# Substitutions in a helical minibinder against a CRK25 Gnk2-homologous domain

A binder for this site must cover exposed hydrophobic side chains on a β-sheet while accommodating the arginines, polar groups and proline-containing loops among and around them. The target is a Gnk2-homologous domain of cysteine-rich receptor-like protein kinase 25 (CRK25) from Arabidopsis thaliana, and the binder has 66 residues. Every structure and outcome here reflects a prediction model's view of the interface, not an experiment.

Target sequence: IRPGVFLTNKQNITENQVSRFNESLPALLIDVAVKAALSSRKFATEKANFTVFQTIYSLVQCTPDLTNQDCESCLRQVINYLPRCCDRSVGGRVIAPSCSFRYELYPF

Starting binder: MSEEEKEEIEKQLKAIQDQIKILEDLLDGGVEDEENYEYIKKMLETYLKKLRGQEKELIEELEEDQ

Backbone model:
């Protein structure tokens, strides 16, 4: 089942870092999703150190008609699609009807 | 408003404007399968309308500081 639109960068994380990335990225996205859901603007950005030289930058947003609970639920559902949308990708977006996330390895 | 609050509104506005452009490009780029993508097209149109409303509200918030 497809929650919406997926956009990904064609560049991938180096093979020996994939396991670490698959742990770090979902953790970051869930943290920022909770932050956004609690925010009056339903919007948040956050970053997390990934390696000594690499930082993951994230942004999430919900439409303002969503409650705190619905925003968190929407974001968690789209984040669950990371293995399908964004396998190993250095950057990605999932756009769903009322929420979206984006991540990159550079500030945006 | 404070500089910190203004910076947050501007950051959100940039994110919304970026998303609007993406949705407009997707709608212009076409739909591959009308049966499956009538739902997707409607979803994108509905979301775009919400984003355009948010954009207007954020721009008005920035202008109220004048």
């Amino acid at each position: 089942i497809r929650p919406g639109v997926f956009l990904t960068n064609k560049q991938n994380i180096t093979e020996n870092q994939v396991s670490r990335f698959n742990e770090s990225l979902p953790a970051l996205l869930i943290d920022v999703a909770v932050k956004a859901a609690l925010s009056s603007r339903k919007f948040a950005t956050e970053k997390a150190n990934f390696t000594v030289f690499q930082t993951i930058y994230s942004l999430v947003q919900c439409t303002p008609d969503l409650t705190n609970q619905d925003c968190e639920s929407c974001l968690r559902q789209v984040i669950n699609y990371l293995p399908r949308c964004c396998d190993r990708s250095v950057g990605g977006r999932v756009i769903a009807p009322s929420c979206s996330f984006r991540y990159e390895l550079y500030p945006f | 408003m404070s500089e910190e609050e203004k910076e947050e509104i501007e950051k959100q506005l940039k994110a919304i404007q970026d998303q609007i452009k993406i949705l407009e490009d997707l709608l212009d780029g076409g739909v591959e399968d009308e049966e499956n993508y009538e739902y997707i097209k409607k979803m994108l149109e509905t979301y775009l309308k919400k984003l355009r409303g948010q954009e207007k509200e954020l721009i008005e918030e920035l202008e109220e500081d004048q």

In the binder's first helix, K11, Q12 and A15 gather around target F43, D18 pairs with target R93, and Q19 hydrogen-bonds to target S100. In its second helix, M43 rests on target G4 and P97, Y47 lies against target T63 and I95, and K50 pairs with target D65.

Each design is made from and compared with the current lead, initially the starting binder. Residues belong to the binder unless marked as the target's.

## I22V+Q54K

I22V+Q54K leaves the binder's predicted potency about the same. The shorter V22 only grazes target L7 and R93, against which isoleucine packs, and K54 gives up glutamine's contact with target P64. New hydrogen bonds from N36 and Y39 to target R2 may compensate. Neither substitution is kept.

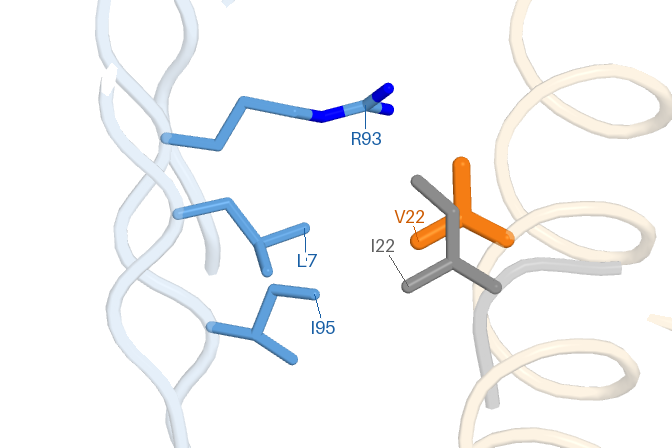
I22V beside target L7, R93 and I95, with the old side chain in gray, the new one in orange and target residues in blue. Dashes in these pictures mark polar contacts in a single prediction; the discussion ignores those that don't recur across predictions.

## K14V

Predicted affinity after K14V stands about level with that of the current lead. K14 only brushes target F108 and valine makes no persistent contact, suggesting that this position contributes little. The lead is unchanged.

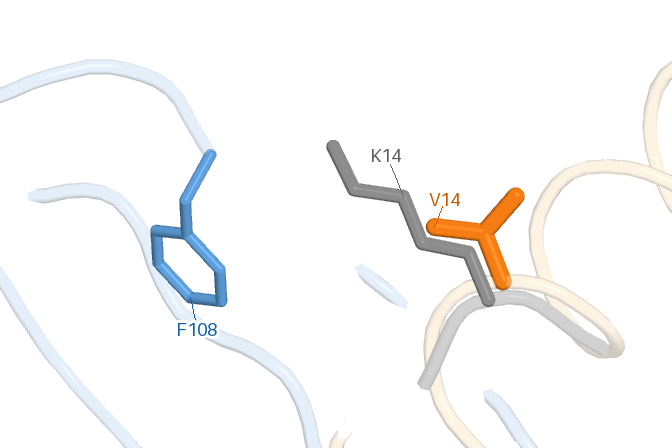
K14V near target F108.

## K11L+Q54I

The model indicates that K11L+Q54I leaves the interface about as strong. L11 still lies against target F43 and replaces the hydrogen bond to target T45 with packing, while I54 preserves the contact with target P64. Nonpolar side chains appear tolerated at both positions, but neither is adopted.

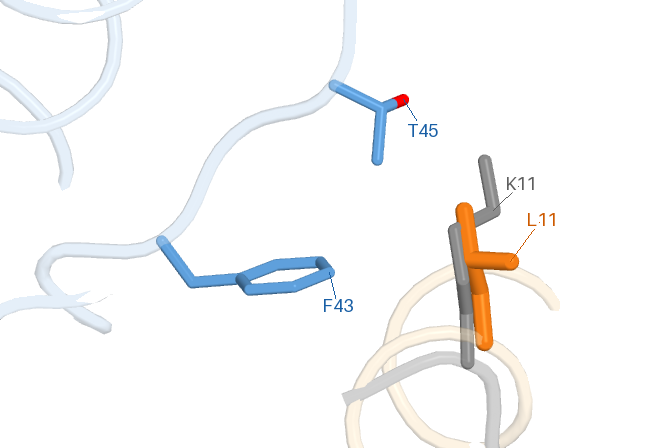
K11L with target F43 and T45.

## Y47Q+L48I

Y47Q+L48I is predicted to make the binder neither notably more nor less potent. The tyrosine's packing against target T63 and I95 gives way to hydrogen bonds from glutamine to the backbone of target A96 and P97, possibly an even trade. Position 48 has no lasting target contact with either side chain. The lead stays.

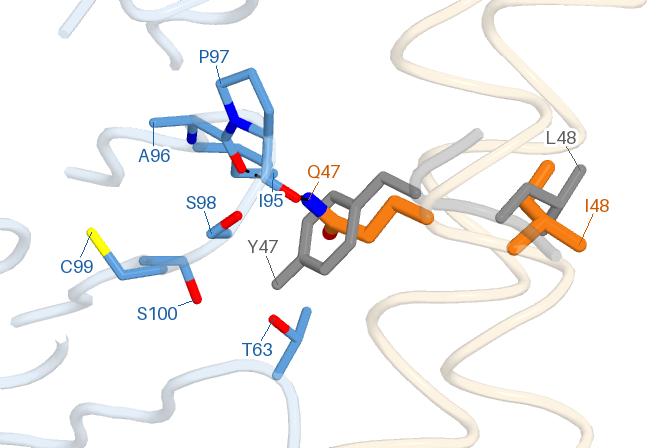
Y47Q+L48I with target T63 and the stretch from I95 to S100.

## A15L+M43G

Computed affinity after A15L+M43G falls far below that of the current lead. In the lead, A15 fits against target F43 and L59, and M43 covers target G4 and P97. The variant cannot be placed reliably, so its contacts are unknown. Leucine may crowd the sheet, or glycine may remove packing and loosen the helix. Both are discarded.

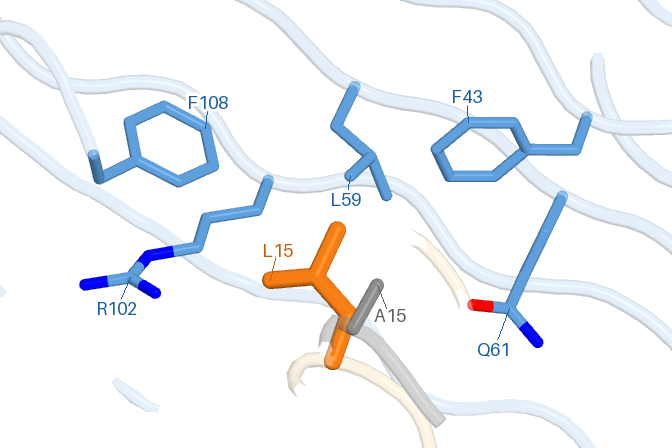
A15L among target F43, L59, Q61, R102 and F108.

## Q12R

According to the model, Q12R greatly weakens the interface. Q12 hydrogen-bonds to the backbone of target R41 and nestles against target R41 and F43, whereas the arginine variant has no dependable binding mode. A longer, positive side chain beside a target arginine plausibly causes both crowding and repulsion. Q12 stays.

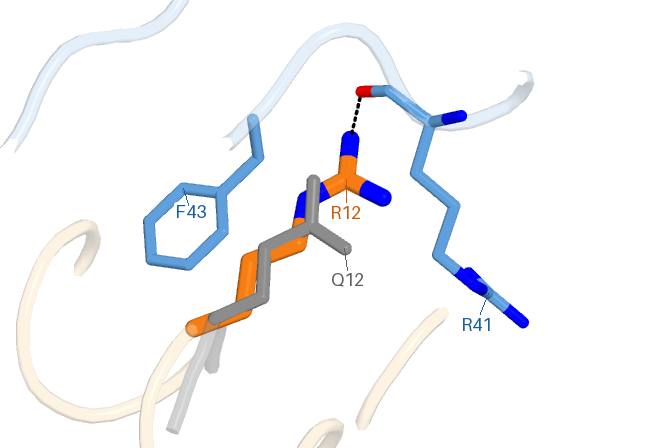
Q12R with target R41 and F43.

## I9L+K42E

I9L+K42E renders the binder slightly less potent in the prediction. Leucine meets target R41 as isoleucine does, and position 42 has no stable target contact before or after. Hydrogen bonds from K11 to target T45 and from Q12 to target R41 disappear, perhaps outweighing new ones to target R2. The pair is dropped.

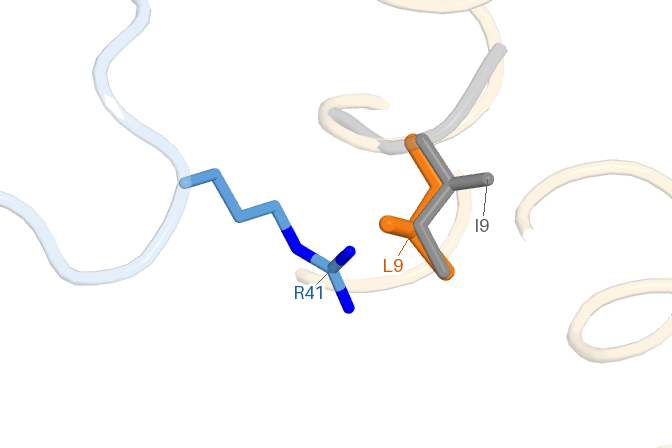
I9L beside target R41.

## K50H+Q54L

Expected affinity after K50H+Q54L stands far below that of the current lead. The lead holds one target loop through K50, which contacts target T63 and D65, and Q54, which touches target P64. The variant's placement is uncertain. Shorter, mostly neutral histidine probably cannot maintain the salt bridge to target D65, although leucine may share responsibility. Neither is retained.

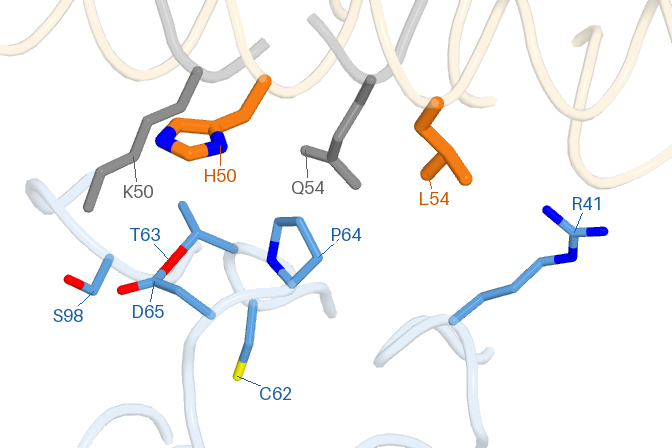
K50H+Q54L with target R41, C62, T63, P64, D65 and S98.

## Y37E+M43L

In the model, Y37E+M43L leaves interface strength essentially intact. Position 37 has no regular target partner in either form, and L43 loses methionine's contacts with target G4 and P97. New packing by E8 against target R41 and F43, and by I16 against target Q61, may offset this and other losses. The lead is unchanged.

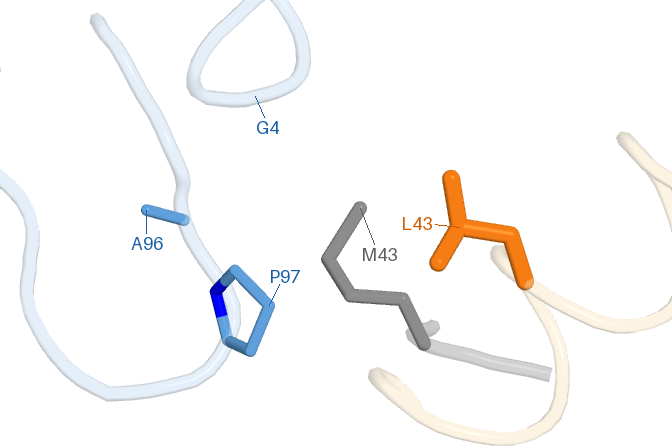
M43L near target G4, A96 and P97.

## A15Y+Q19L

A15Y+Q19L is predicted to render the binder less potent. Y15 retains alanine's contacts with target F43 and L59, reaches target Q61 and hydrogen-bonds to target S100. L19 stays against target I95 but cannot make glutamine's bond to target S100. The added contacts do not explain the decline; crowding at 15 or lost polarity at 19 might. Both are set aside.

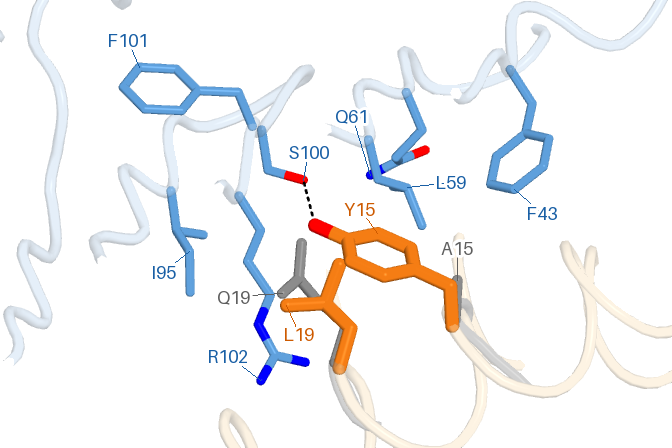
A15Y+Q19L with target residues including F43, L59, Q61, I95 and S100.

## E8L+M43I

Modelled affinity after E8L+M43I roughly matches that of the current lead. Where glutamate only skims target F43, L8 settles against target R41 and F43. I43, however, leaves target G4 and P97 and just reaches target R2. Gain and loss may cancel, and the pair is not carried forward.

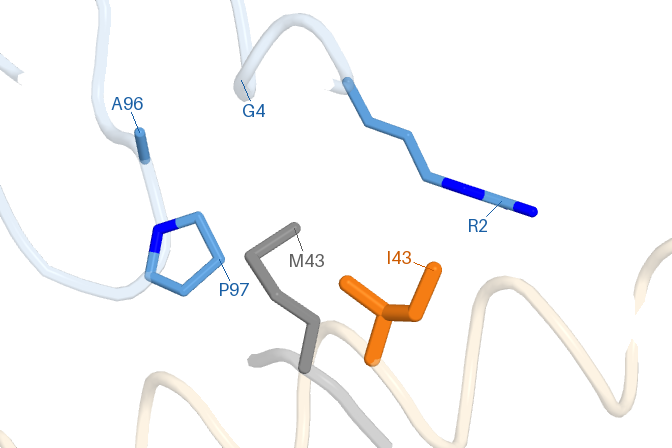
M43I with target R2, G4, A96 and P97.

## I16K+L26N

The model finds that I16K+L26N severely weakens the interface. In the lead, I16 lightly touches target Q61 and L26 rests on target V5; for the variant, no trustworthy arrangement emerges. Placing charged or polar groups at these hydrophobic positions may disrupt packing, but their effects cannot be separated. The lead stays.

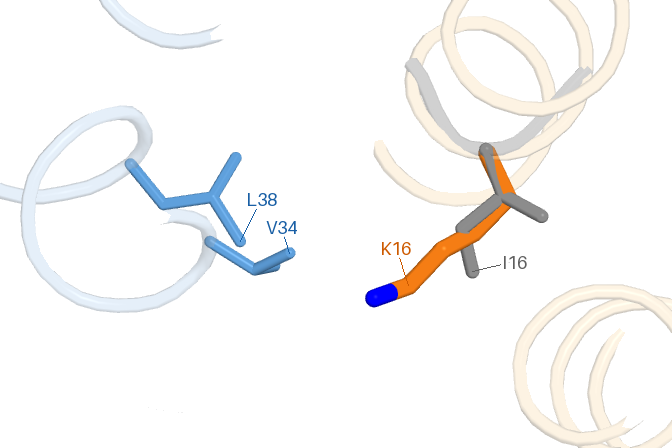
I16K with target V34 and L38, the old binder superimposed on the new pose.

## I22V+N36D

I22V+N36D renders the binder more potent in the prediction. V22 again retreats to marginal contact with target L7, R93 and I95, and neither asparagine nor aspartate at loop position 36 holds a target partner, so direct contacts do not explain the gain. Attraction between D36 and target R2 is plausible, though N36D is not tested alone. This design becomes the current lead.

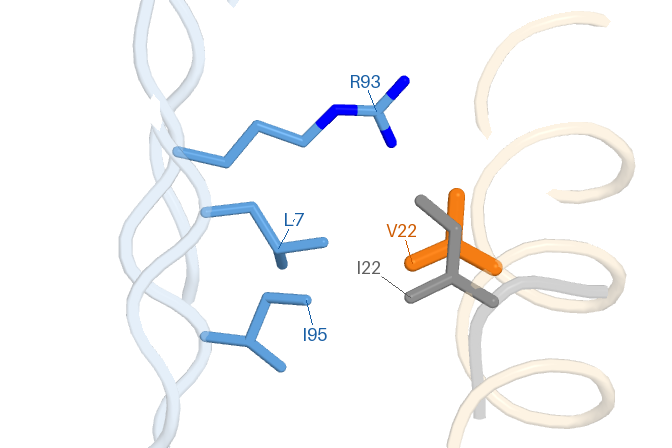
I22V with target L7, R93 and I95.

## Q19D

Predicted affinity after Q19D stands below that of the current lead, in which Q19 hydrogen-bonds to target R93 and S100. Aspartate bonds to target Q61 and S100 and forms a salt bridge with target R93, but D18 loses its own bridge to that arginine. The adjacent acids may compete, and a charge beside target I95 may be costly to bury. Q19 stays.

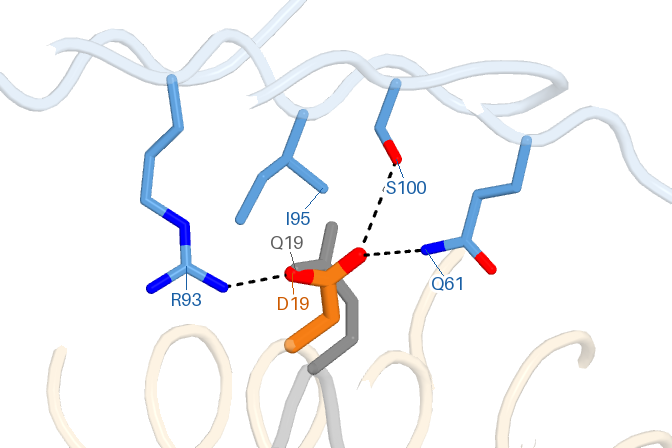
Q19D among target Q61, R93, I95 and S100.

## E5Y+L26V

The model indicates that E5Y+L26V weakens the interface. The lead's E5 forms a salt bridge with target R41, which tyrosine replaces with a hydrogen bond and packing. V26 meets target V5 more consistently than leucine does here. Losing the charge pair may matter, as may the lost hydrogen bonds from Q12 to target R41 and from Y47 to target S100. Neither substitution is kept.

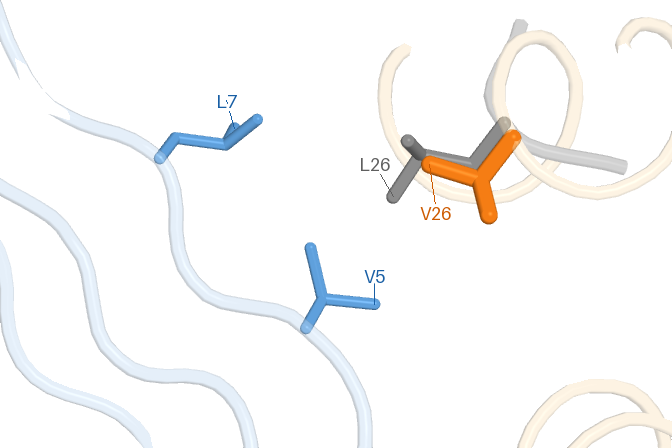
L26V beside target V5 and L7.

## K50R

K50R is expected to make the binder less potent. Arginine preserves lysine's packing against target T63 and its hydrogen bond to target S98, but not the salt bridge to target D65. New contacts elsewhere, including E34 with target R2, apparently fail to compensate. Geometry seems to matter here as well as charge, and K50 remains.

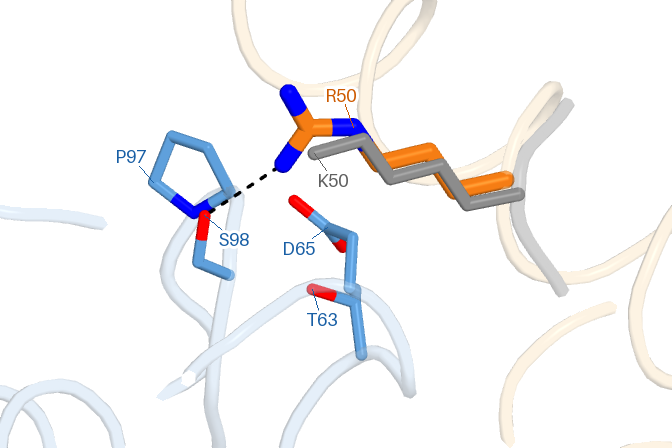
K50R with target T63, D65, P97 and S98.

## E8F+M43V

Computed affinity after E8F+M43V stands slightly above that of the current lead. F8 lies against target R41 and F43, where glutamate makes only a glancing contact with the latter; aromatic rings generally suit both partners. V43 keeps methionine's contacts with target G4 and P97 and adds target A96. Either change could supply the gain, and both enter the lead.

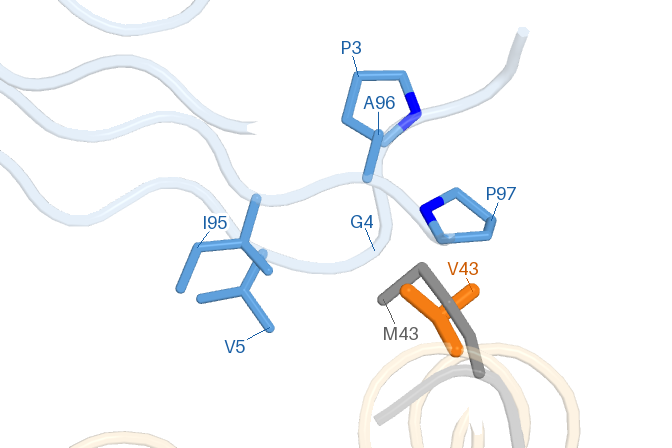
M43V with target P3, G4, V5, I95, A96 and P97.

## Q54H

According to the model, Q54H strengthens the interface. Histidine, like glutamine, rests on target P64, and its flat ring may fit the proline better. Nearby, T46 gains contact with target P97 and Y47 with target S98, suggesting a better-seated second helix, although Q12 stops packing against target R41. H54 joins the lead.

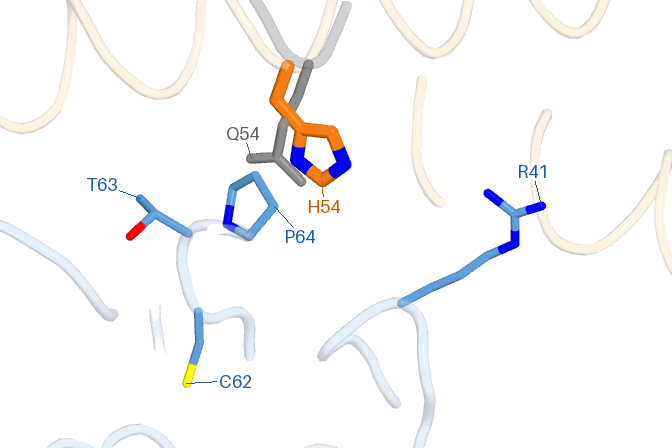
Q54H with target R41, C62, T63 and P64.

## D36E

D36E leaves predicted potency about where it is. In the current lead, D36 now forms a salt bridge with target R2, and glutamate does the same, suggesting that either length serves. E5 loses its bridge to target R41 without evident cost. D36 is retained.

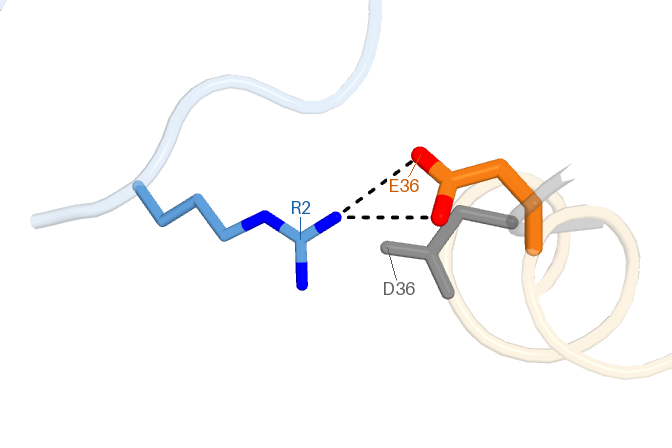
D36E beside target R2.

## The final design

The best design overall carries E8F+I22V+N36D+M43V+Q54H. Its interface is modelled with confidence, and its predicted binding is far better than that of the starting binder.

Final binder: MSEEEKEFIEKQLKAIQDQIKVLEDLLDGGVEDEEDYEYIKKVLETYLKKLRGHEKELIEELEEDQ

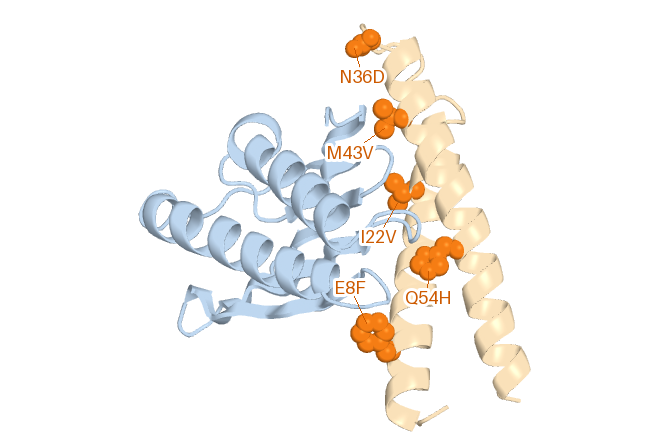
The final complex, with the target in pale blue, the binder in pale orange and side chains that differ from the start as orange spheres.

## What the target asks of a binder

Along the first helix, the predictions favor surrounding target R41 and F43 with an acid at 5, nonpolar side chains at 8 and 9, and glutamine at 12 to bond with the backbone. Over the sheet, they favor small A15, acidic D18 against target R93 and R102, and neutral, polar Q19 at target S100. L23 and L26 add hydrophobic cover for target I95 and V5.

In the loop and second helix, the favored pattern is an acid at 36 for target R2, valine or methionine at 43 for target G4 and P97, lysine at 50 for target D65, and histidine at 54 for target P64. Y47 packs broadly and hydrogen-bonds to target Q61 and S100, although glutamine is tolerated there in the starting binder alongside L48I. Of the retained substitutions, only Q54H shows its predicted benefit in isolation.

The predictions argue directly against arginine at 12 or 50 and aspartate at 19. Less certainly, because the evidence comes from paired substitutions, they disfavor bulk at 15, glycine at 43, histidine at 50, loss of the acid at 5, and charged or polar residues at 16 and 26.